An aspartate on a helix of the target, an anti-sigma factor antagonist from a Spirochaetota bacterium, meets an arginine, an isoleucine and a tyrosine of the starting antibody Fv. Structures and outcomes here are all computed, so every statement about binding is a prediction.

Target: MKVEQRINYGYVIYDITGDITYDNFTEIEDAIKDTLPDNFINVVLNIERVPYINSSALGWLVKLMKEVNAKGYHFFLMNVNQEIMGLLKLTNTLQYFKIIPNEQVLVEKEKKKELDKILNEIEEEKQE

Starting Fv: VH: EVQLQQSGPELVKPGASVKMSCKASGYNETDRIVHWNKQSHGKSLEWIGYISDSGVYSGYNHKFKGKATLTVDKSSSTAYMDVRTLTSEDSAVYYCGRGPGTTIKYWGQGTTLTVSS VL: DVLMTQTPLSLPVSLGDQASISCRSSQTYLNSNVKIYVEWYLQKPGQSPKLLIYKNSNRASGVPDRFSGSGSGTDFTLKISRVEAEDLGVYYCFQNYVPPFTFGGGTKLEIK

Predicted starting complex, target first:
Amino acid sequence: MKVEQRINYGYVIYDITGDITYDNFTEIEDAIKDTLPDNFINVVLNIERVPYINSSALGWLVKLMKEVNAKGYHFFLMNVNQEIMGLLKLTNTLQYFKIIPNEQVLVEKEKKKELDKILNEIEEEKQE
Amino acid sequence: EVQLQQSGPELVKPGASVKMSCKASGYNETDRIVHWNKQSHGKSLEWIGYISDSGVYSGYNHKFKGKATLTVDKSSSTAYMDVRTLTSEDSAVYYCGRGPGTTIKYWGQGTTLTVSS
Amino acid sequence: DVLMTQTPLSLPVSLGDQASISCRSSQTYLNSNVKIYVEWYLQKPGQSPKLLIYKNSNRASGVPDRFSGSGSGTDFTLKISRVEAEDLGVYYCFQNYVPPFTFGGGTKLEIK
């Protein structure tokens, strides 16, 4: 399993490659503990390249999400495949996760945020 | 106290590759991140990237992605940096550092790389 | 990338003087409200850098209390209340909260 951190669109994104299992889940916890900056509030696990999560690791993922949220972050999963989506539904855990379908959603949200800034600046100039 | 011992100076020709080492002793479990920095003669420091002492999680400065590759041998507490396709612009002192998270608490003595025809 | 601009480039002092070194971060990425934290390092002649201050204002272990860091937003300051001979060298600010992490250009603290 490999984990690579990046920051885009105001989100801290962890790109995970490989299966997430009971034996390797602590590497994700360590990555977040060691590298998650406190000046961002949005955290994404990008699981596009995660073919499989075993059911034991899912319990740890729920626990991680709760711990990260308790620290004031917003925890998201991104690019959840059909098999993992099915697991979340079967275990009745889907409702605990905020899911971003794909990265284009974040791109469009950032474009909208920038447009809103421009419109607010125009409105403030009119109100002097 | 954590001590970082880096490999000795390298004199290499353009187009070659070099692999530097950084061996740690006396570290604790909170000082898990190995950082690499470049300092060209008479210039400031430039951050290259980091790698965990497990080798699992890493991050690179985009300017060095594909140029530098970070690896770890956990059994020997040794981090490595490979720098490929060397040019004179790669001539510098390279420092490894270690610390908790993104803080570089401990520094090695540096490895001087000279790329000369 | 976040650019760290240090001033002055050279700071000549007499021993016992107060010294003040400034560091300013750029905000050239899309979210200008991202909070930047800085660290300070001292590199003495012929030596590796050493950590002085982390997360703006926390002194590293063994760093004398004559060193203090402060700042917020884009403007950060390292102060030395009474300069001693062992304090001479090049000081670097470093932002390590927005990859790629970036160093300032350095400030050389030297005797008048």

H: and L: mark the binder's heavy and light chains, each numbered sequentially rather than by an antibody scheme. Unprefixed residues, including that aspartate, D34, belong to the target. Each trial modifies the best design so far, called the incumbent.

L:K55 in CDR-L2 forms a salt bridge with D38. With L:K55H, is predicted binding tightened or loosened? Seemingly neither, and the incumbent stays. The histidine finds no lasting contact, which suggests that this salt bridge contributes little.

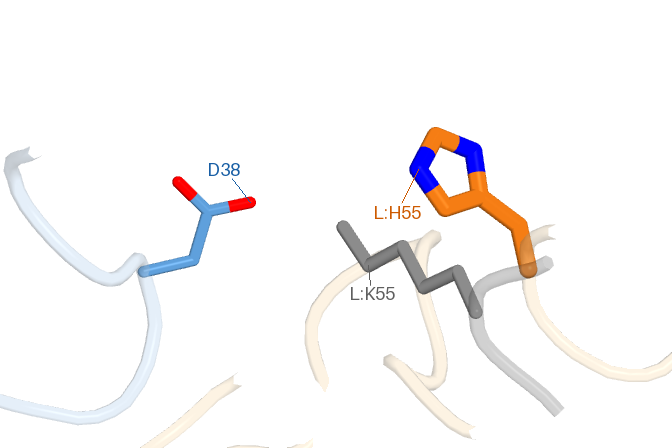
L:K55H near D38, with the old side chain gray, the new one orange and the target blue. The close-ups each come from a single predicted structure, whose polar contacts are dashed; the discussion ignores those that don't recur across predictions.

H:S58 in CDR-H2 hydrogen-bonds to strand residue V3, backbone to backbone. If we swap in H:S58Q, does the binder hold on any differently? Yes, it is predicted to lose much of its hold. No reliable pose emerges. Glutamine could make the same backbone bond, so the contacts leave the loss unexplained.

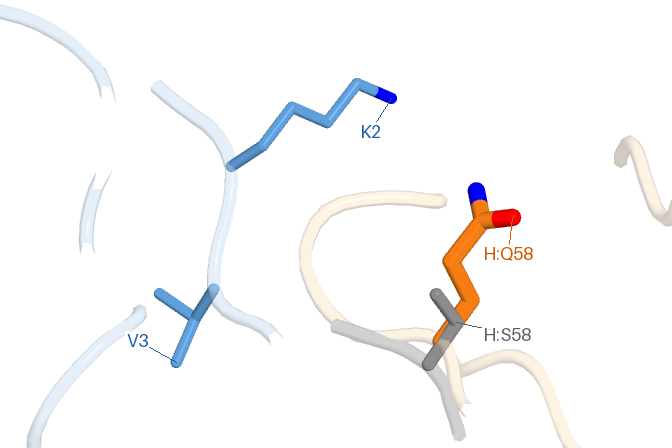
H:S58Q near K2 and V3, laid onto the earlier pose.

H:S54 in CDR-H2 hydrogen-bonds to E27. Imagine a version differing only by H:S54D: how would its affinity compare? Predicted affinity is far lower, and the binder's placement becomes uncertain. Aspartate probably fails because it trades a hydrogen-bond donor for a negative charge beside a glutamate.

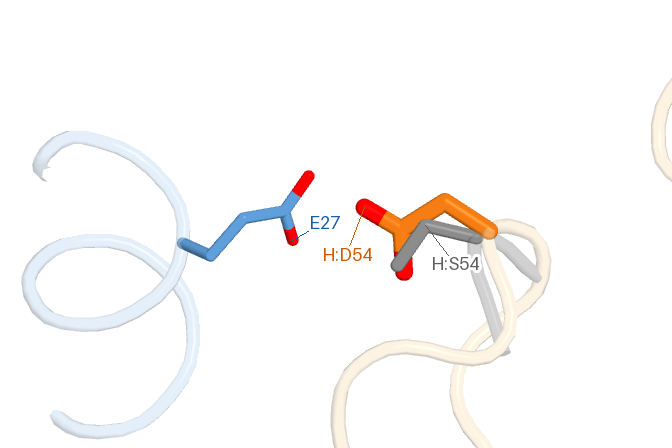
H:S54D near E27, laid onto the earlier pose.

H:Y57 in CDR-H2 lies against V3, D30, A31, D34 and T35 and hydrogen-bonds to D34. What happens when the binder carries H:Y57W? Predicted binding deteriorates sharply, with no dependable pose. Tryptophan lacks the hydroxyl and may be too broad for this space between strand and helix.

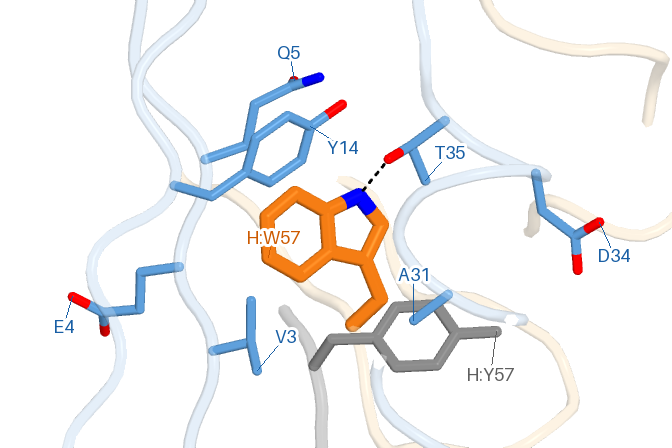
H:Y57W amid V3, Q5, A31, D34 and T35.

H:T102 in CDR-H3 grazes D34, while in CDR-L1, L:V34 grazes N39 and L:I36 has no stable target contact. With H:T102R, L:V34N and L:I36S, is predicted binding tightened or loosened? Greatly loosened, by the look of it. The complex no longer settles reliably. Such sparse contacts cannot explain this, though the loops may have changed shape.

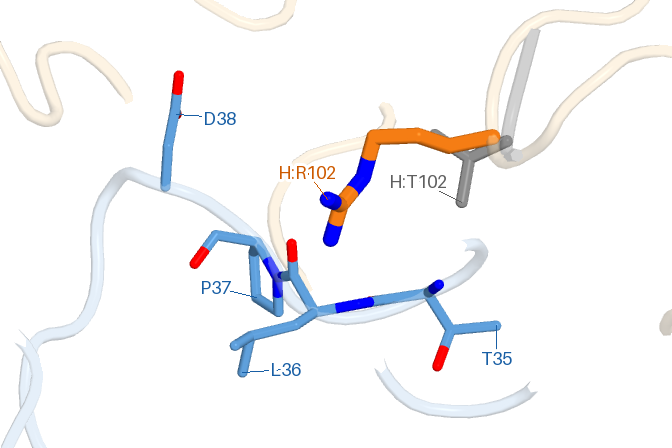
H:T102R near T35, P37 and D38, laid onto the earlier pose.

L:N31 in CDR-L1 has no lasting contact, while L:V98 and L:P99 in CDR-L3 rest on F40 and I7, respectively. If we swap in L:N31Y, L:V98L and L:P99L, does the hold change? Yes, the binder is predicted to hold on better, and this becomes the incumbent. L:Y31 brushes N39, L:L98 keeps F40, and L:L99 spans Q5, R6 and I7. L:S32 gains N39 as L:Y37 leaves D38. Wider nonpolar coverage of the strand may help, but no replacement can be credited alone.

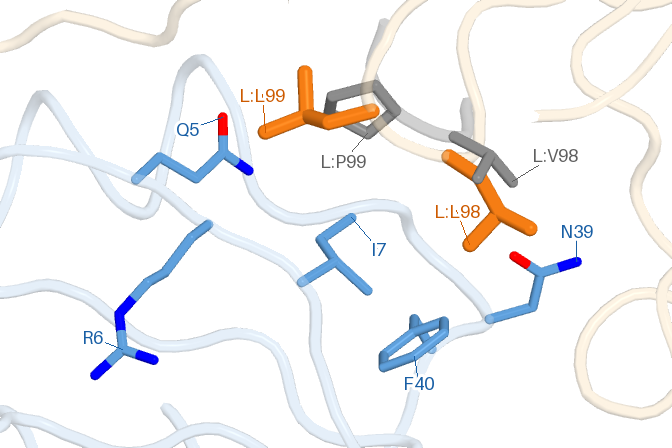
L:P99L and L:V98L beside Q5, R6, I7 and F40.

H:I33 in CDR-H1 touches D34, H:Y57 sits between strand and helix, and L:Y97 in CDR-L3 covers P37, N39 and F40. How would affinity compare with H:I33V, H:Y57H and L:Y97G? It is predicted to be far lower, without a trustworthy pose. All three side chains shrink, and losing H:Y57 is a plausible cause, given the tryptophan result.

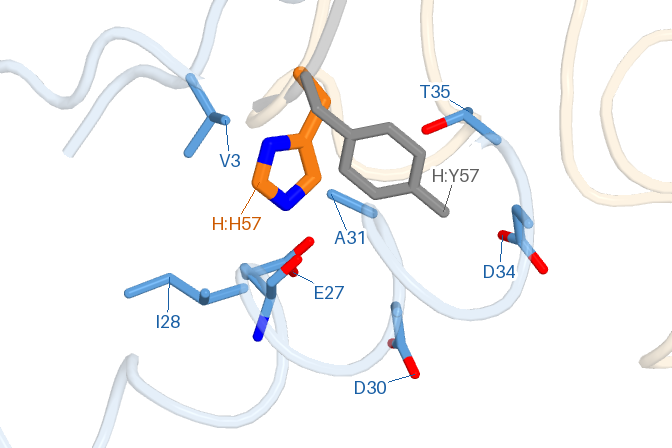
H:Y57H amid V3, D30, A31 and D34, laid onto the earlier pose.

L:Y29 in CDR-L1 has no persistent target contact in this incumbent. What happens to binding with L:Y29R? It is predicted to deteriorate badly, leaving the pose unresolved. The contacts offer no explanation, although the ring might support its own loop.

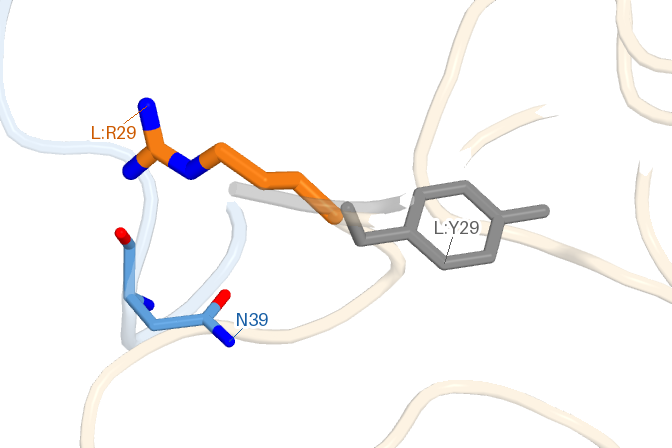
L:Y29R near N39, laid onto the earlier pose.

H:I33 touches D34, H:S58 now pairs with the backbones of V3 and Q5, and L:Y97 covers P37, N39 and F40. With H:I33L, H:S58T and L:Y97T, is predicted binding tightened or loosened? Tightened, it appears, and all three enter the incumbent. H:L33 skims D34 and T35, H:T58 retains the pairing, and L:T97 keeps only P37. L:L30 gains Y9 and L:Y31 gains I7 and G10, while the H:Y57–T35, L:S32–N39 and L:K35–D38 contacts disappear. Threonine suits strand geometry, and the smaller L:T97 may let CDR-L1 shift, but neither effect is isolated.

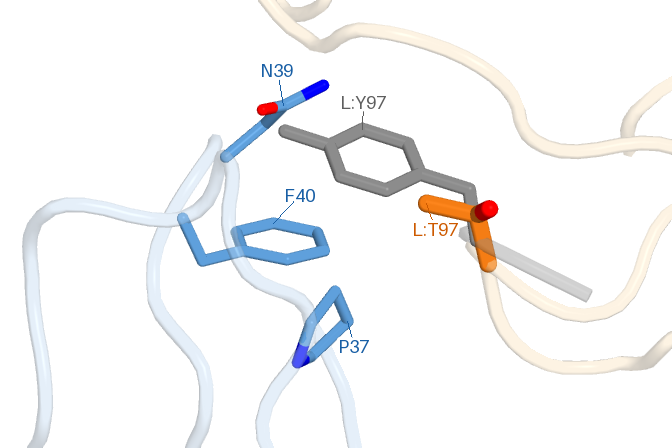
L:Y97T beside P37, N39 and F40.

H:G55 in CDR-H2 bonds through its backbone to K2, while in CDR-L1, L:L30 touches Y9 and L:S32 hydrogen-bonds to K117. If we swap in H:G55Q, L:L30Y and L:S32R, does the hold change? Yes, the predicted hold weakens, so the incumbent stays. L:Y30 contacts K113 and hydrogen-bonds to E114 and the E110 backbone, but H:Q55 and L:R32 find no stable partners. The lost bonds may outweigh those gains.

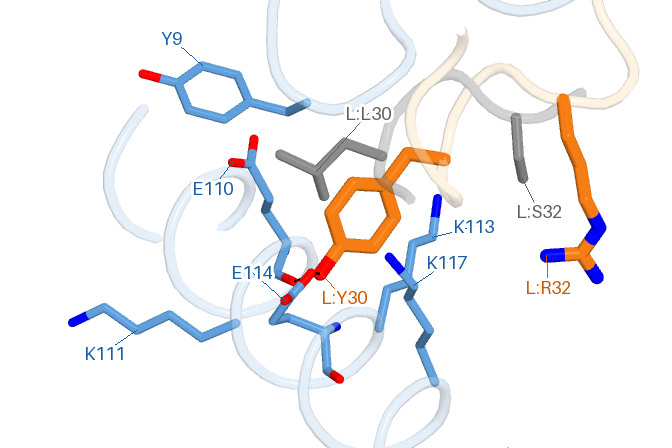
L:L30Y and L:S32R near Y9, E110, K113, E114 and K117.

H:L33 skims D34 and T35, H:T58 pairs with V3 and Q5, and L:L99 touches Q5 and R6. Picture a version with H:L33Y, H:T58Q and L:L99I: how would its affinity compare? Predicted affinity is lower than the incumbent's. H:Y33 adds a hydrogen bond to D34, but H:Q58 pairs only with V3, L:I99 keeps only Q5, and H:Y50 loses Q5 and T35. A looser strand pairing may be responsible, despite new strand contacts from H:V56 and H:Y57.

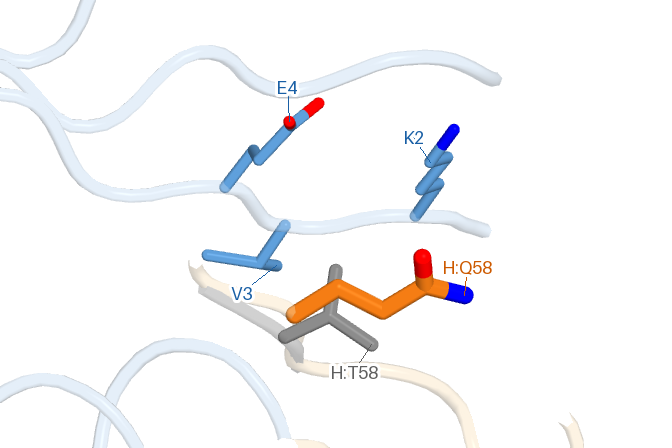
H:T58Q beside K2, V3 and E4.

H:G55 bonds to K2, L:Y29 now rests on E114, and L:K35 in CDR-L1 touches N39 and bonds to it through the backbone. What happens with H:G55V, L:Y29T and L:K35Y? Predicted binding deteriorates steeply, and no credible pose remains. Valine may resist a turn that glycine allows, or the lost L:Y29 ring may matter, but the causes cannot be separated.

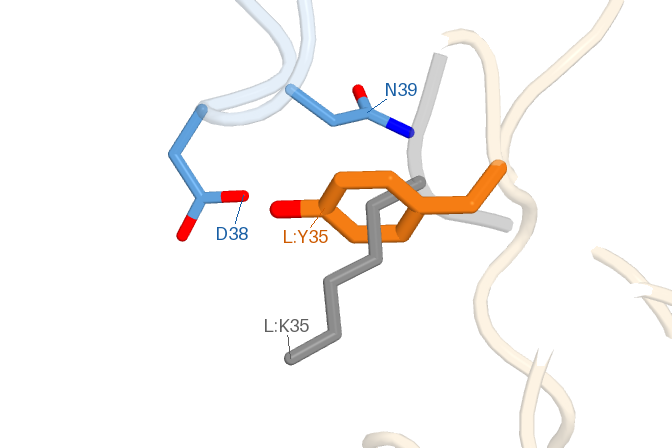
L:K35Y near D38 and N39.

H:G55 bonds to K2, H:V56 touches M1 and E27 and pairs with the V3 backbone, and L:L99 touches Q5 and R6. With H:G55E, H:V56E and L:L99T, is predicted binding tightened or loosened? Much loosened, with no convincing placement. Two added negative charges near E27 and D30 are a likely cause, echoing H:S54D.

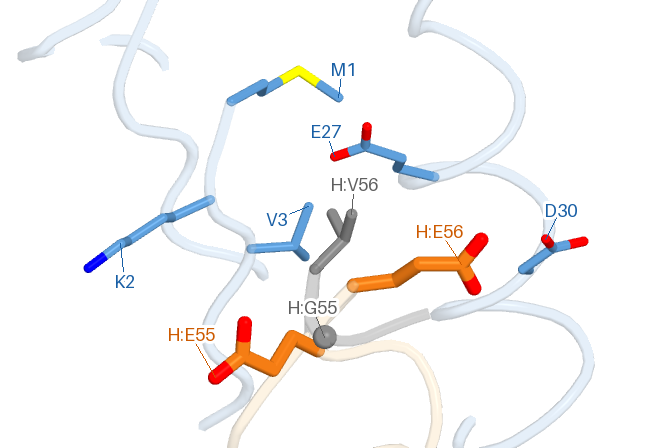
H:V56E and H:G55E near M1, K2, V3, E27 and D30.

L:L30 leans on Y9. If we swap in L:L30S, does the binder hold on any differently? Yes, its predicted hold improves, making this the incumbent. Serine hydrogen-bonds to E110, L:Y29 gains K117, and L:Y31 bonds to the backbones of I7 and N8. A small hydroxyl side chain seems to suit the acidic neighbour and let the loop settle closer.

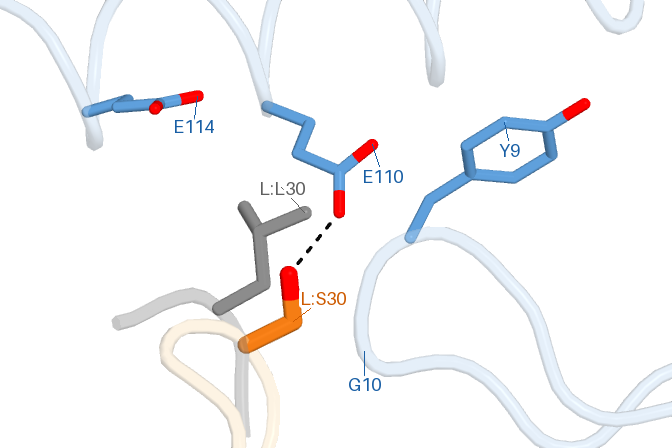
L:L30S near Y9, G10, E110 and E114.

H:L33 touches D34, H:V56 meets M1, V3 and E27, and L:Y29 lies along K113, E114 and K117, bonding to the backbones of the first two. How would affinity compare with H:L33I, H:V56I and L:Y29E? It is predicted to be far lower. H:I56 preserves the valine's contacts, but H:I33 only grazes D34 and L:E29 has just a salt bridge to K117. The H:S54–E27 and L:Y31–N8 bonds vanish, as does H:R32's packing against D34. Losing the tyrosine's broad contact is a plausible, unisolated cause.

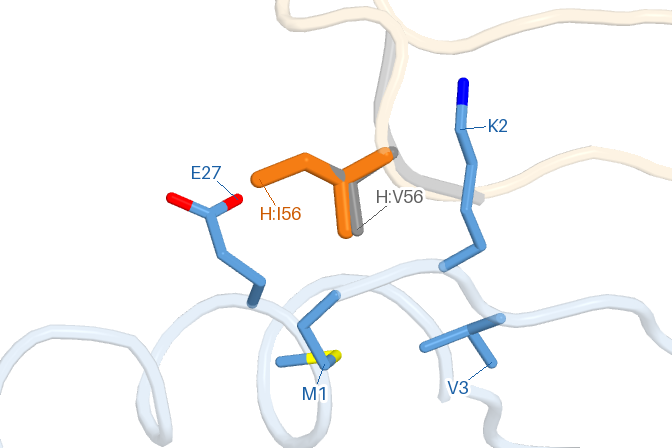
H:V56I beside M1, K2, V3 and E27.

The best design combines H:I33L, H:S58T, L:L30S, L:N31Y, L:Y97T, L:V98L and L:P99L. It has a confidently modelled interface and is predicted to bind far better than the start.

Its sequence: VH: EVQLQQSGPELVKPGASVKMSCKASGYNETDRLVHWNKQSHGKSLEWIGYISDSGVYTGYNHKFKGKATLTVDKSSSTAYMDVRTLTSEDSAVYYCGRGPGTTIKYWGQGTTLTVSS VL: DVLMTQTPLSLPVSLGDQASISCRSSQTYSYSNVKIYVEWYLQKPGQSPKLLIYKNSNRASGVPDRFSGSGSGTDFTLKISRVEAEDLGVYYCFQNTLLPFTFGGGTKLEIK

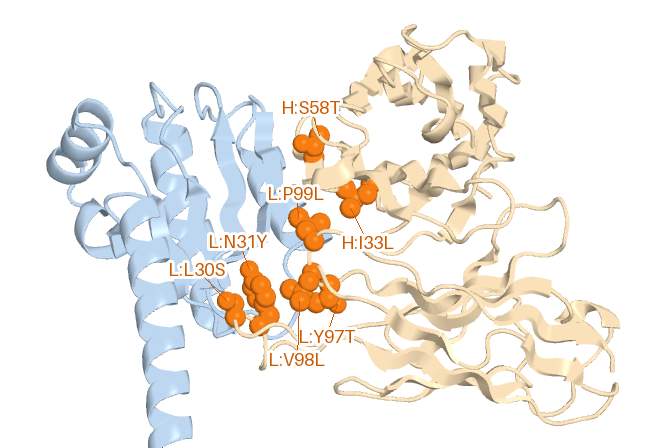
The whole final complex, with the target pale blue, the binder pale orange and side chains that differ from the start as orange spheres.

The predictions favor a CDR-H2 that pairs with the target's K2–Q5 strand through H:G55, H:V56 and a compact H:T58. The acidic helix is met by a hydroxyl at H:S54 for E27, a positive H:R32 for D30 and D34, and the ring and hydroxyl of H:Y57. On the light chain, they favor leucines at L:98 and L:99 over I7 and F40, tyrosine at L:31 along I7–G10, a small polar L:S30 for E110, and tyrosine at L:29 against K113–K117, though several of these were tested only in groups. They argue against negative charge near E27, glutamine at H:58, and replacing H:Y57, L:Y29 or, less certainly, H:G55.